# Shaping a minibinder against 4a-hydroxytetrahydrobiopterin dehydratase

A histidine that meets two tyrosines and a valine from the binder is the landmark of this site on the target, 4a-hydroxytetrahydrobiopterin dehydratase from Actinomycetes. Every structure and binding outcome here comes from computation, not experiment.

Target sequence: LPDGEELISPLDQGVPPRGSGVPTTLTPRLLEQEEIDRALAALEGWEGDEHRLRRTVVLPPERHRPLRDAVARAERDMTHHARVEQRQDAITFEVWTHSLDRVTDMDVELARRIDAAVAALGSSG

Starting 65-residue binder: QEDEIYRLLIYDKFVNALYDLRYEGKLPGFKNYREIVEYILKKYGISRKYFSPSDYIKIAKKVLQ

Computed backbone of the complex, before any changes:
């Protein structure tokens, strides 16, 4: 299997072969501190810095799986994942871009979608 | 610069595949990190241009610890 995979040409790797019309969302964008501060101000219950965004959601154990499933859908839609730690009465989500060891625009968007999942879970009752 | 961008995208694509397997509960079904890596590279079509199999093993260990 090591030799069975082909890459797009190096000349095309920073931009997909189609190039034109493709948004920069294929490449995570590092955020400046002011952008991070604004994102945290707009996000419910999130804290962090240039390295990590983190939110702990307090919820009973029976709600853990539904929340995890809703977040997993968002993660798959974005092809971007949070690190998840579960405790008896809480789930902690930690989001960053691993290759850069930094928070990017994709991390803020995933955090927004996690917030939407949390809100939707609370209103589904 | 473009090579660096693709290297970062490939790195993160591999990491996302690891998280998918973890969410699906499939990680315990592998004998070792090498099997996890080989499975991911094949299933997700992930390039070996910038990372050797041993590089991917190191990444997997870092992410999953």

That histidine is target His98. The binder's first helix runs past it and neighbouring Ser99, across a target loop carrying Thr79 and His81, and on to a target helix bearing Arg68, Asp69, Ala72 and Arg76. Each round makes one replacement in the binder and compares the result with the parent sequence, the best design up to that point.

## Round 1: Tyr19→Phe

Replacing Tyr19, in the binder's first helix, with phenylalanine sends computed binding sharply down. The tyrosine rests against target His81, Arg83 and His98 and hydrogen-bonds to His98. Phenylalanine keeps the ring but lacks the hydroxyl, and the variant has no reliable placement on the target, suggesting that this hydrogen bond helps anchor the helix. Tyr19 stays.

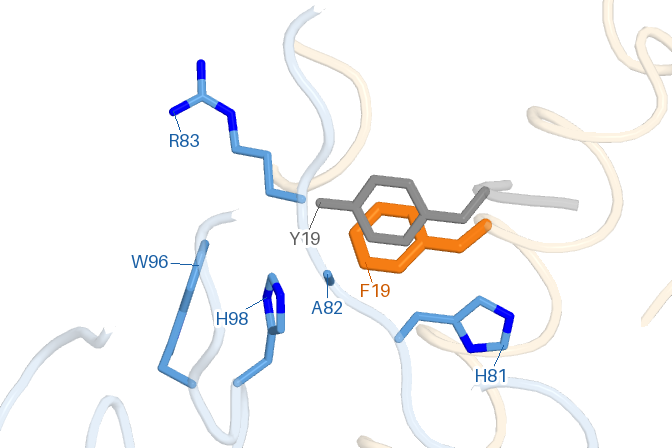
Tyr19→Phe, with the old side chain in gray, the new one in orange, and target residues including His81, Arg83 and His98 in blue. Each close-up shows one of several predicted models, with close polar atoms joined by dashes; the text goes by what most predictions agree on, which may be fewer bonds.

## Round 2: Lys42→Arg

With arginine for Lys42, in the binder's second helix, predicted binding is essentially unchanged. Neither positive side chain makes lasting contact with the target. The pose shifts and binder Asp20 loses its salt bridge to target Arg76, at no evident cost. The parent sequence keeps lysine.

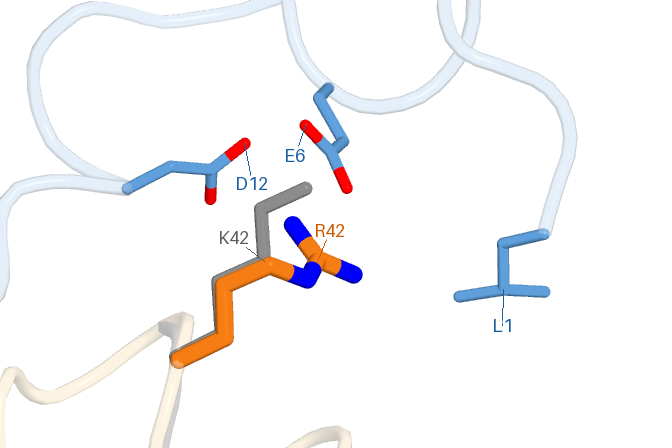
Lys42→Arg, with the old binder overlaid on the new pose and target Leu1, Glu6 and Asp12 drawn.

## Round 3: Asp12→Leu

Leucine in place of the binder's Asp12 scores far below the parent sequence. This first-helix aspartate hydrogen-bonds to both the backbone and side chain of target Ser99. Leucine has a similar branched shape but cannot make those bonds, which may be why no convincing complex emerges. The replacement is dropped.

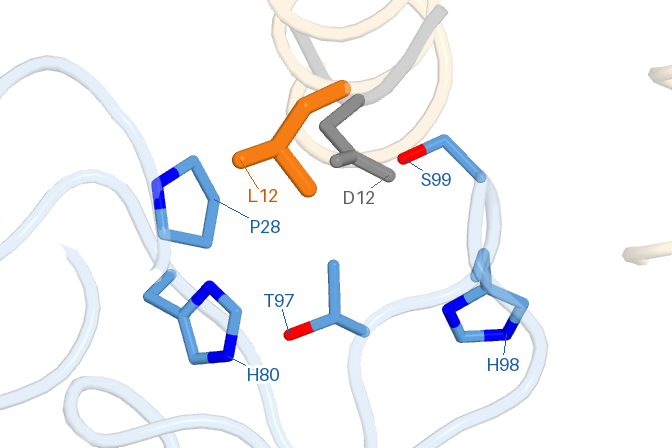
Asp12→Leu, overlaid on the earlier pose near target Thr97, His98 and Ser99.

## Round 4: Tyr11→Lys

Changing binder Tyr11 to lysine greatly reduces predicted binding. The tyrosine lies against target His98 and Ser99, whereas the lysine variant cannot be placed with confidence. A flexible, charged chain is probably a poor substitute for a flat ring on this surface, and Tyr11 is retained.

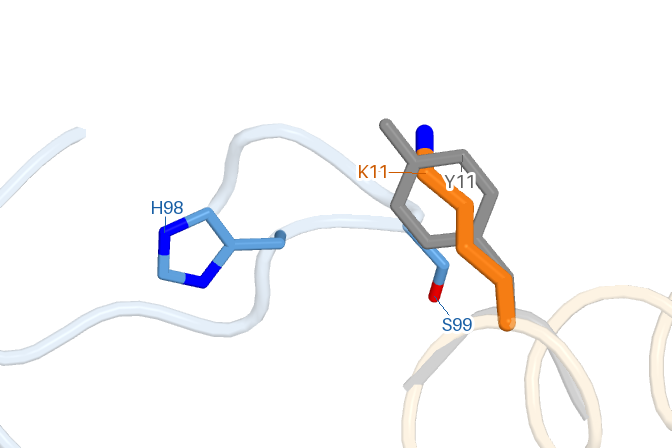
Tyr11→Lys, superimposed on the earlier pose beside target His98 and Ser99.

## Round 5: Tyr23→Met

Methionine at binder position 23 ranks far worse than tyrosine. Late in the first helix, Tyr23 touches target Arg68 and Ala72 and hydrogen-bonds to Asp69. Methionine offers nonpolar surface without the ring or hydroxyl, and the binding mode becomes uncertain, perhaps through the loss of both. It is not kept.

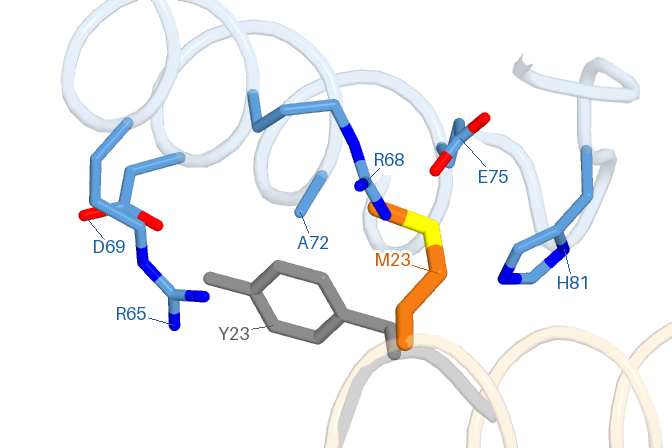
Tyr23→Met, set on the earlier pose near target Arg68, Asp69 and Ala72.

## Round 6: Tyr19→Gln

The binder with glutamine for Tyr19 underperforms badly in silico. Glutamine could in principle hydrogen-bond to target His98, yet no dependable pose results. Polarity alone seems insufficient without the ring that lies against target His81 and Arg83, and the parent sequence stands.

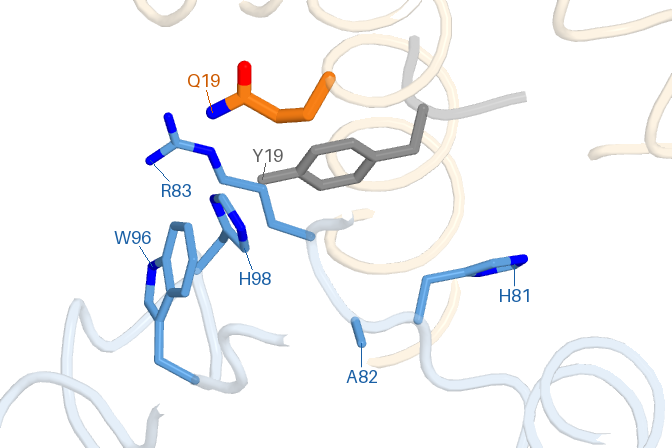
Tyr19→Gln beside target His81, Arg83 and His98.

## Round 7: Tyr19→Met

Computed binding goes far down when binder Tyr19 becomes methionine. The tyrosine's seat among target His81, Arg83 and His98 gives way to an ill-defined complex. Flexible hydrophobic bulk apparently cannot stand in for a rigid ring with a polar tip, so tyrosine remains.

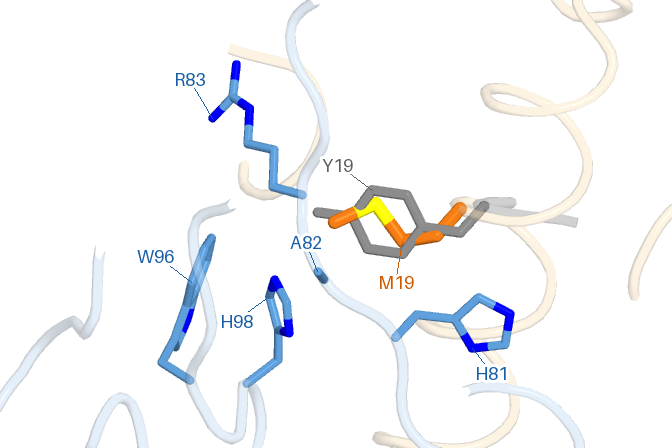
Tyr19→Met with target His81, Arg83, Trp96 and His98.

## Round 8: Lys13→Phe

Phenylalanine for Lys13, in the binder's first helix, improves predicted binding. Lysine has no consistent partner, but the ring reaches target Thr79 as the pose shifts. Threonine's methyl group offers a plausible nonpolar contact, though the shift itself may also contribute. This variant becomes the parent sequence.

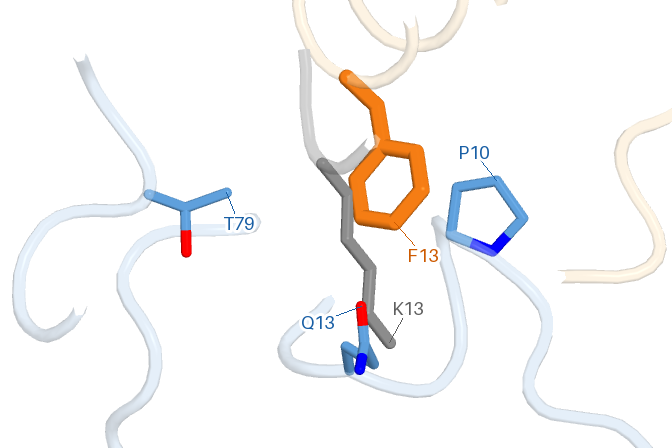
Lys13→Phe near target Pro10, Gln13 and Thr79.

## Round 9: Val15→Gln

Swapping binder Val15 for glutamine gives a design that scores far below the new parent sequence. Valine sits against target His98, and with glutamine the model finds no trustworthy arrangement. A compact nonpolar group likely fits beside the histidine ring better than a longer polar one. Val15 stays.

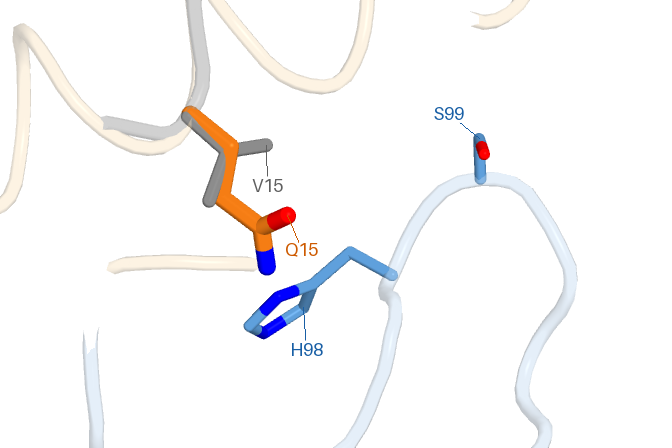
Val15→Gln, overlaid on the earlier pose with target His98 and Ser99.

## Round 10: Tyr19→Ala

Alanine at binder position 19 leaves predicted binding severely reduced, and is discarded. A methyl group can reproduce neither tyrosine's reach across target His81 and Arg83 nor its hydrogen bond to His98, and the binder's position is again unresolved. Taken together, the replacements here suggest that both ring and hydroxyl matter.

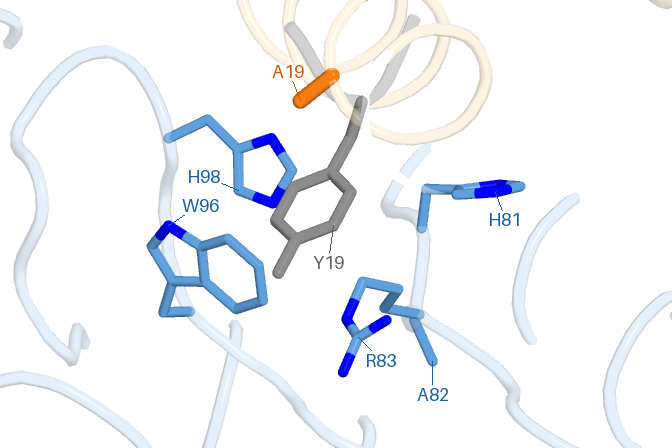
Tyr19→Ala alongside target His81, Arg83 and His98.

## Round 11: Leu8→Asn

With asparagine replacing Leu8, early in the first helix, the binder outperforms the parent sequence in silico. Leucine touches target Ser99 and Leu100, while asparagine touches only Ser99. A small polar group may suit the serine's surroundings, but no new hydrogen bond appears and the contacts do not explain the gain. Asn8 is carried forward with Phe13.

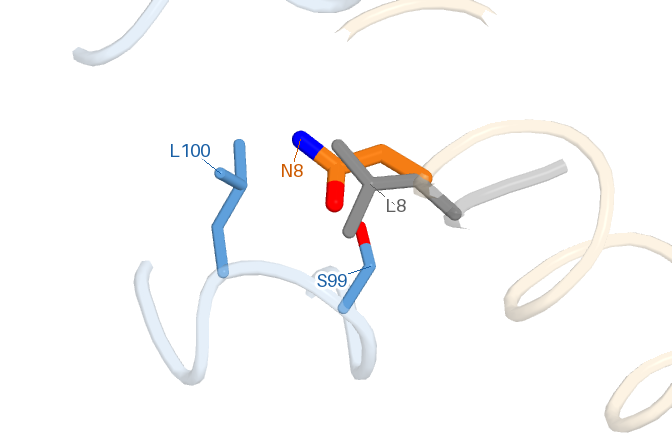
Leu8→Asn next to target Ser99 and Leu100.

## Round 12: Tyr11→Lys

Lysine for binder Tyr11, now in the updated parent sequence, again ranks far worse. This time there is a shifted pose, in which lysine still meets target Ser99 but loses His98. That points to the contact between the tyrosine and histidine rings as the valuable one. Tyrosine is kept.

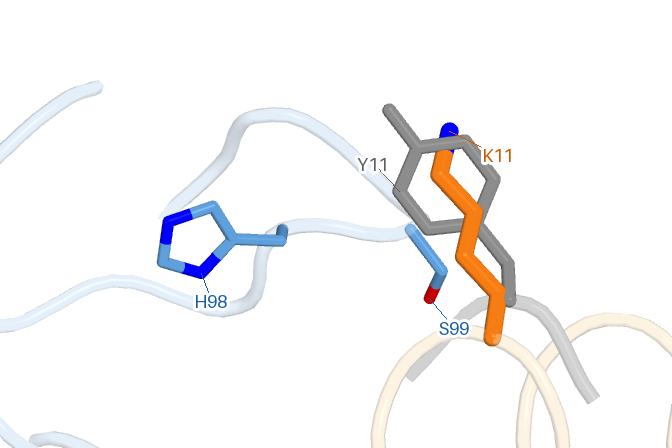
Tyr11→Lys with target His98 and Ser99.

## Round 13: Tyr11→Arg

Arginine at the same binder position also drives computed binding steeply down. Its flat guanidinium group can stack on rings, yet no credible pose replaces tyrosine's fit against target His98 and Ser99. Long, positive side chains seem ill suited here, and the parent sequence is unchanged.

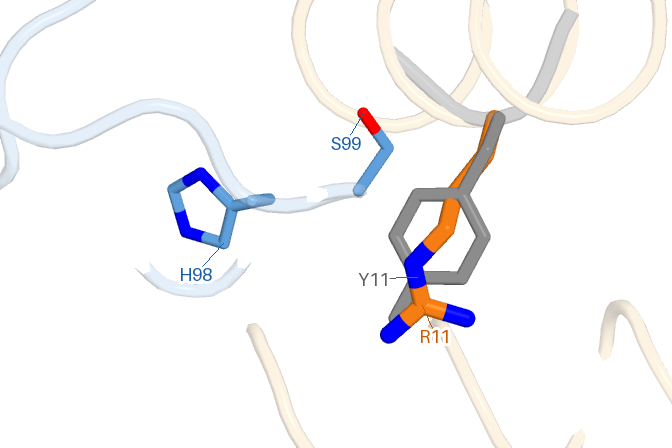
Tyr11→Arg, placed on the earlier pose beside target His98 and Ser99.

## Round 14: Asp20→Lys

Turning Asp20 of the binder's first helix into lysine greatly reduces predicted binding. Aspartate forms a salt bridge with target Arg76 and a hydrogen bond with His81. Reversing the charge would set two positive groups side by side, a likely reason the variant lacks a well-defined pose. Asp20 remains.

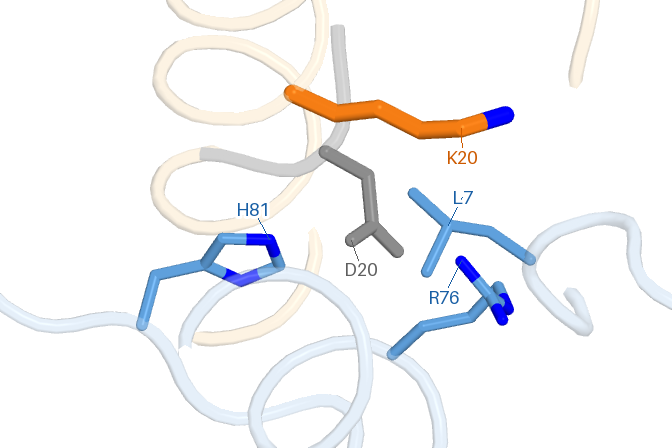
Asp20→Lys near target Leu7, Arg76 and His81.

## Round 15: Tyr23→Phe

Phenylalanine for binder Tyr23 scores below the parent sequence and is not adopted. The new ring contacts target Arg68 and Ala72, but the hydrogen bond to Asp69 is gone. The pose also shifts, and binder Asn16 loses its bonds to the backbone of target Thr79 and His81. The penalty is milder than methionine's, suggesting that the ring does part of the job.

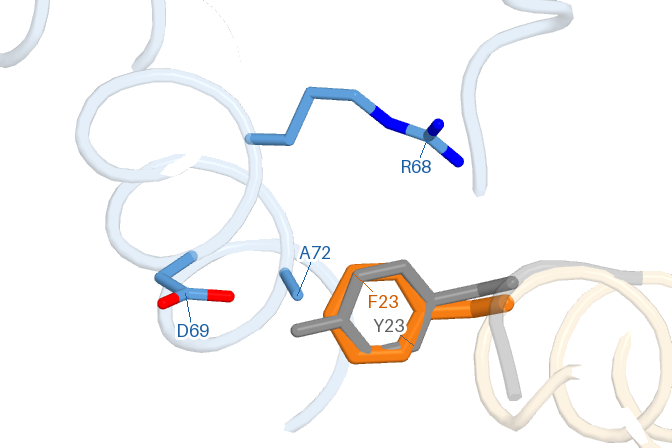
Tyr23→Phe with target Arg68, Asp69 and Ala72.

## Round 16: Phe13→Ser

Serine in place of binder Phe13 leaves predicted binding about the same. In this parent sequence the ring only grazes target Thr79, and serine makes no persistent contact. This tempers the reading of round 8, where removing lysine may have mattered more than adding a ring. Phe13 stays.

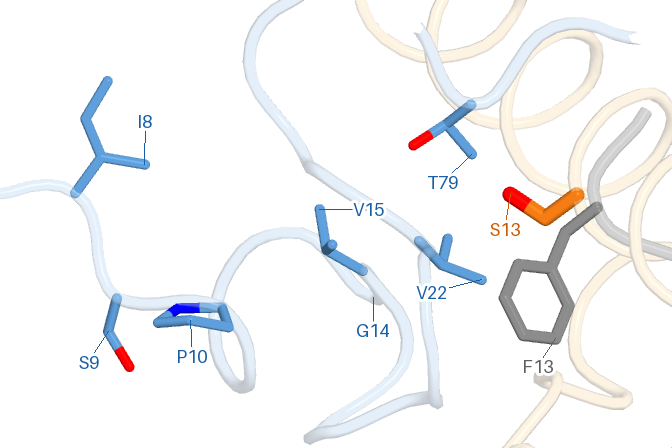
Phe13→Ser amid target residues including Ser9, Pro10 and Thr79.

## Round 17: Asn16→Phe

Computed binding goes up when Asn16, in the binder's first helix, becomes phenylalanine. Asparagine hydrogen-bonds to the backbone of target Thr79 and His81 and to the His81 side chain. Phenylalanine gives up those bonds and spreads across target Arg76, Thr79, His80 and His81.

As the pose shifts, binder Asp12 gains a hydrogen bond to the target His98 backbone, and binder Tyr23 reaches target Arg76. Broader packing and these new contacts appear to outweigh the lost bonds. Phe16 joins the parent sequence.

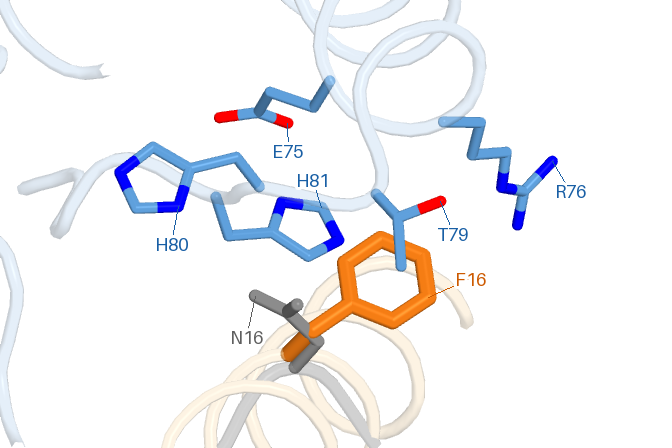
Asn16→Phe beside target Arg76, Thr79, His80 and His81.

## Round 18: Gln65→Ala

Alanine for Gln65, in the loop that ends the binder, ranks about level with the parent sequence. A backbone hydrogen bond to target Arg83 gives way to a glancing contact as the pose shifts. That terminal bond seems to contribute little, and glutamine is retained.

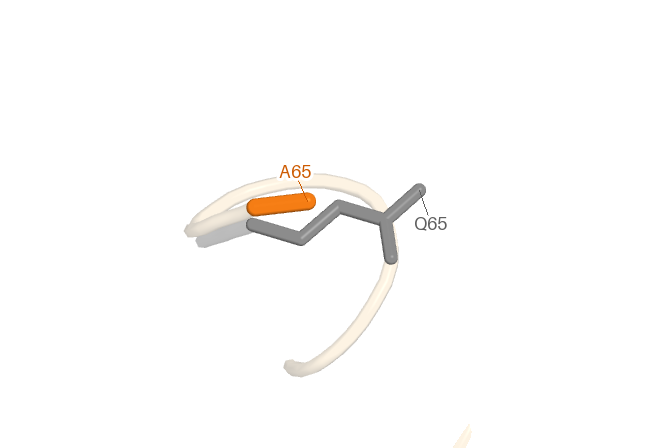
Gln65→Ala, with no target residue near enough to draw.

## Round 19: Asp12→Thr

Threonine at binder position 12 underperforms heavily in silico. Aspartate hydrogen-bonds to the backbone of target His98 and Ser99 and to the Ser99 side chain, whereas the variant docks differently, with threonine against target Ala117. As with leucine, losing the carboxylate appears to release the helix from its position. Asp12 stays.

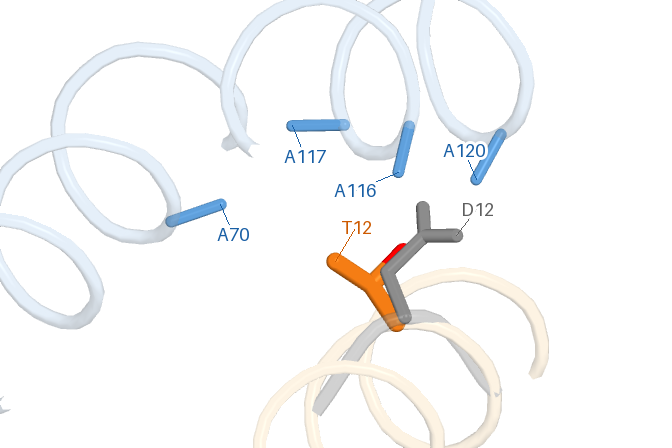
Asp12→Thr, with the old binder overlaid on the new pose near target Ala70, Ala116, Ala117 and Ala120.

## The resulting design

The best design combines Leu8→Asn, Lys13→Phe and Asn16→Phe. It ranks far better than the starting binder, and its interface is predicted with confidence.

Final sequence: QEDEIYRNLIYDFFVFALYDLRYEGKLPGFKNYREIVEYILKKYGISRKYFSPSDYIKIAKKVLQ

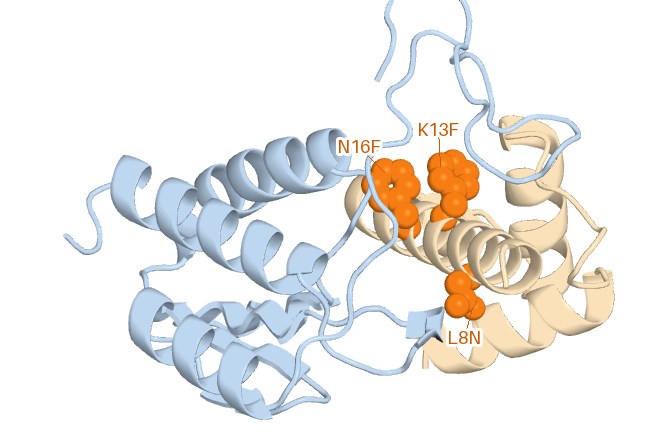
The whole final complex, with the target in pale blue, the binder in pale orange, and side chains that differ from the start as orange spheres.

## What this target wants from a binder

The predictions favor one helix linking the target's His98 region, His81 loop and Arg76 helix. Around target His98, they favor binder tyrosines at 11 and 19 and a compact valine at 15, with an aspartate at 12 bonding to target Ser99 and the adjacent backbone. Against the loop, phenylalanine at binder position 16 is preferred to asparagine. Farther along, binder Asp20 pairs with target Arg76, as does the untested Glu24, while binder Tyr23 supplies a ring for packing and a hydroxyl for target Asp69.

The edges look more tolerant. Asparagine is favored over leucine at binder position 8, phenylalanine and serine do about equally well at 13, and the replacements tried at 42 and 65 make little difference.

The predictions argue against positive charges at binder positions 11 and 20, glutamine at 15, losing the carboxylate at 12, and removing the ring or hydroxyl at 19 or 23.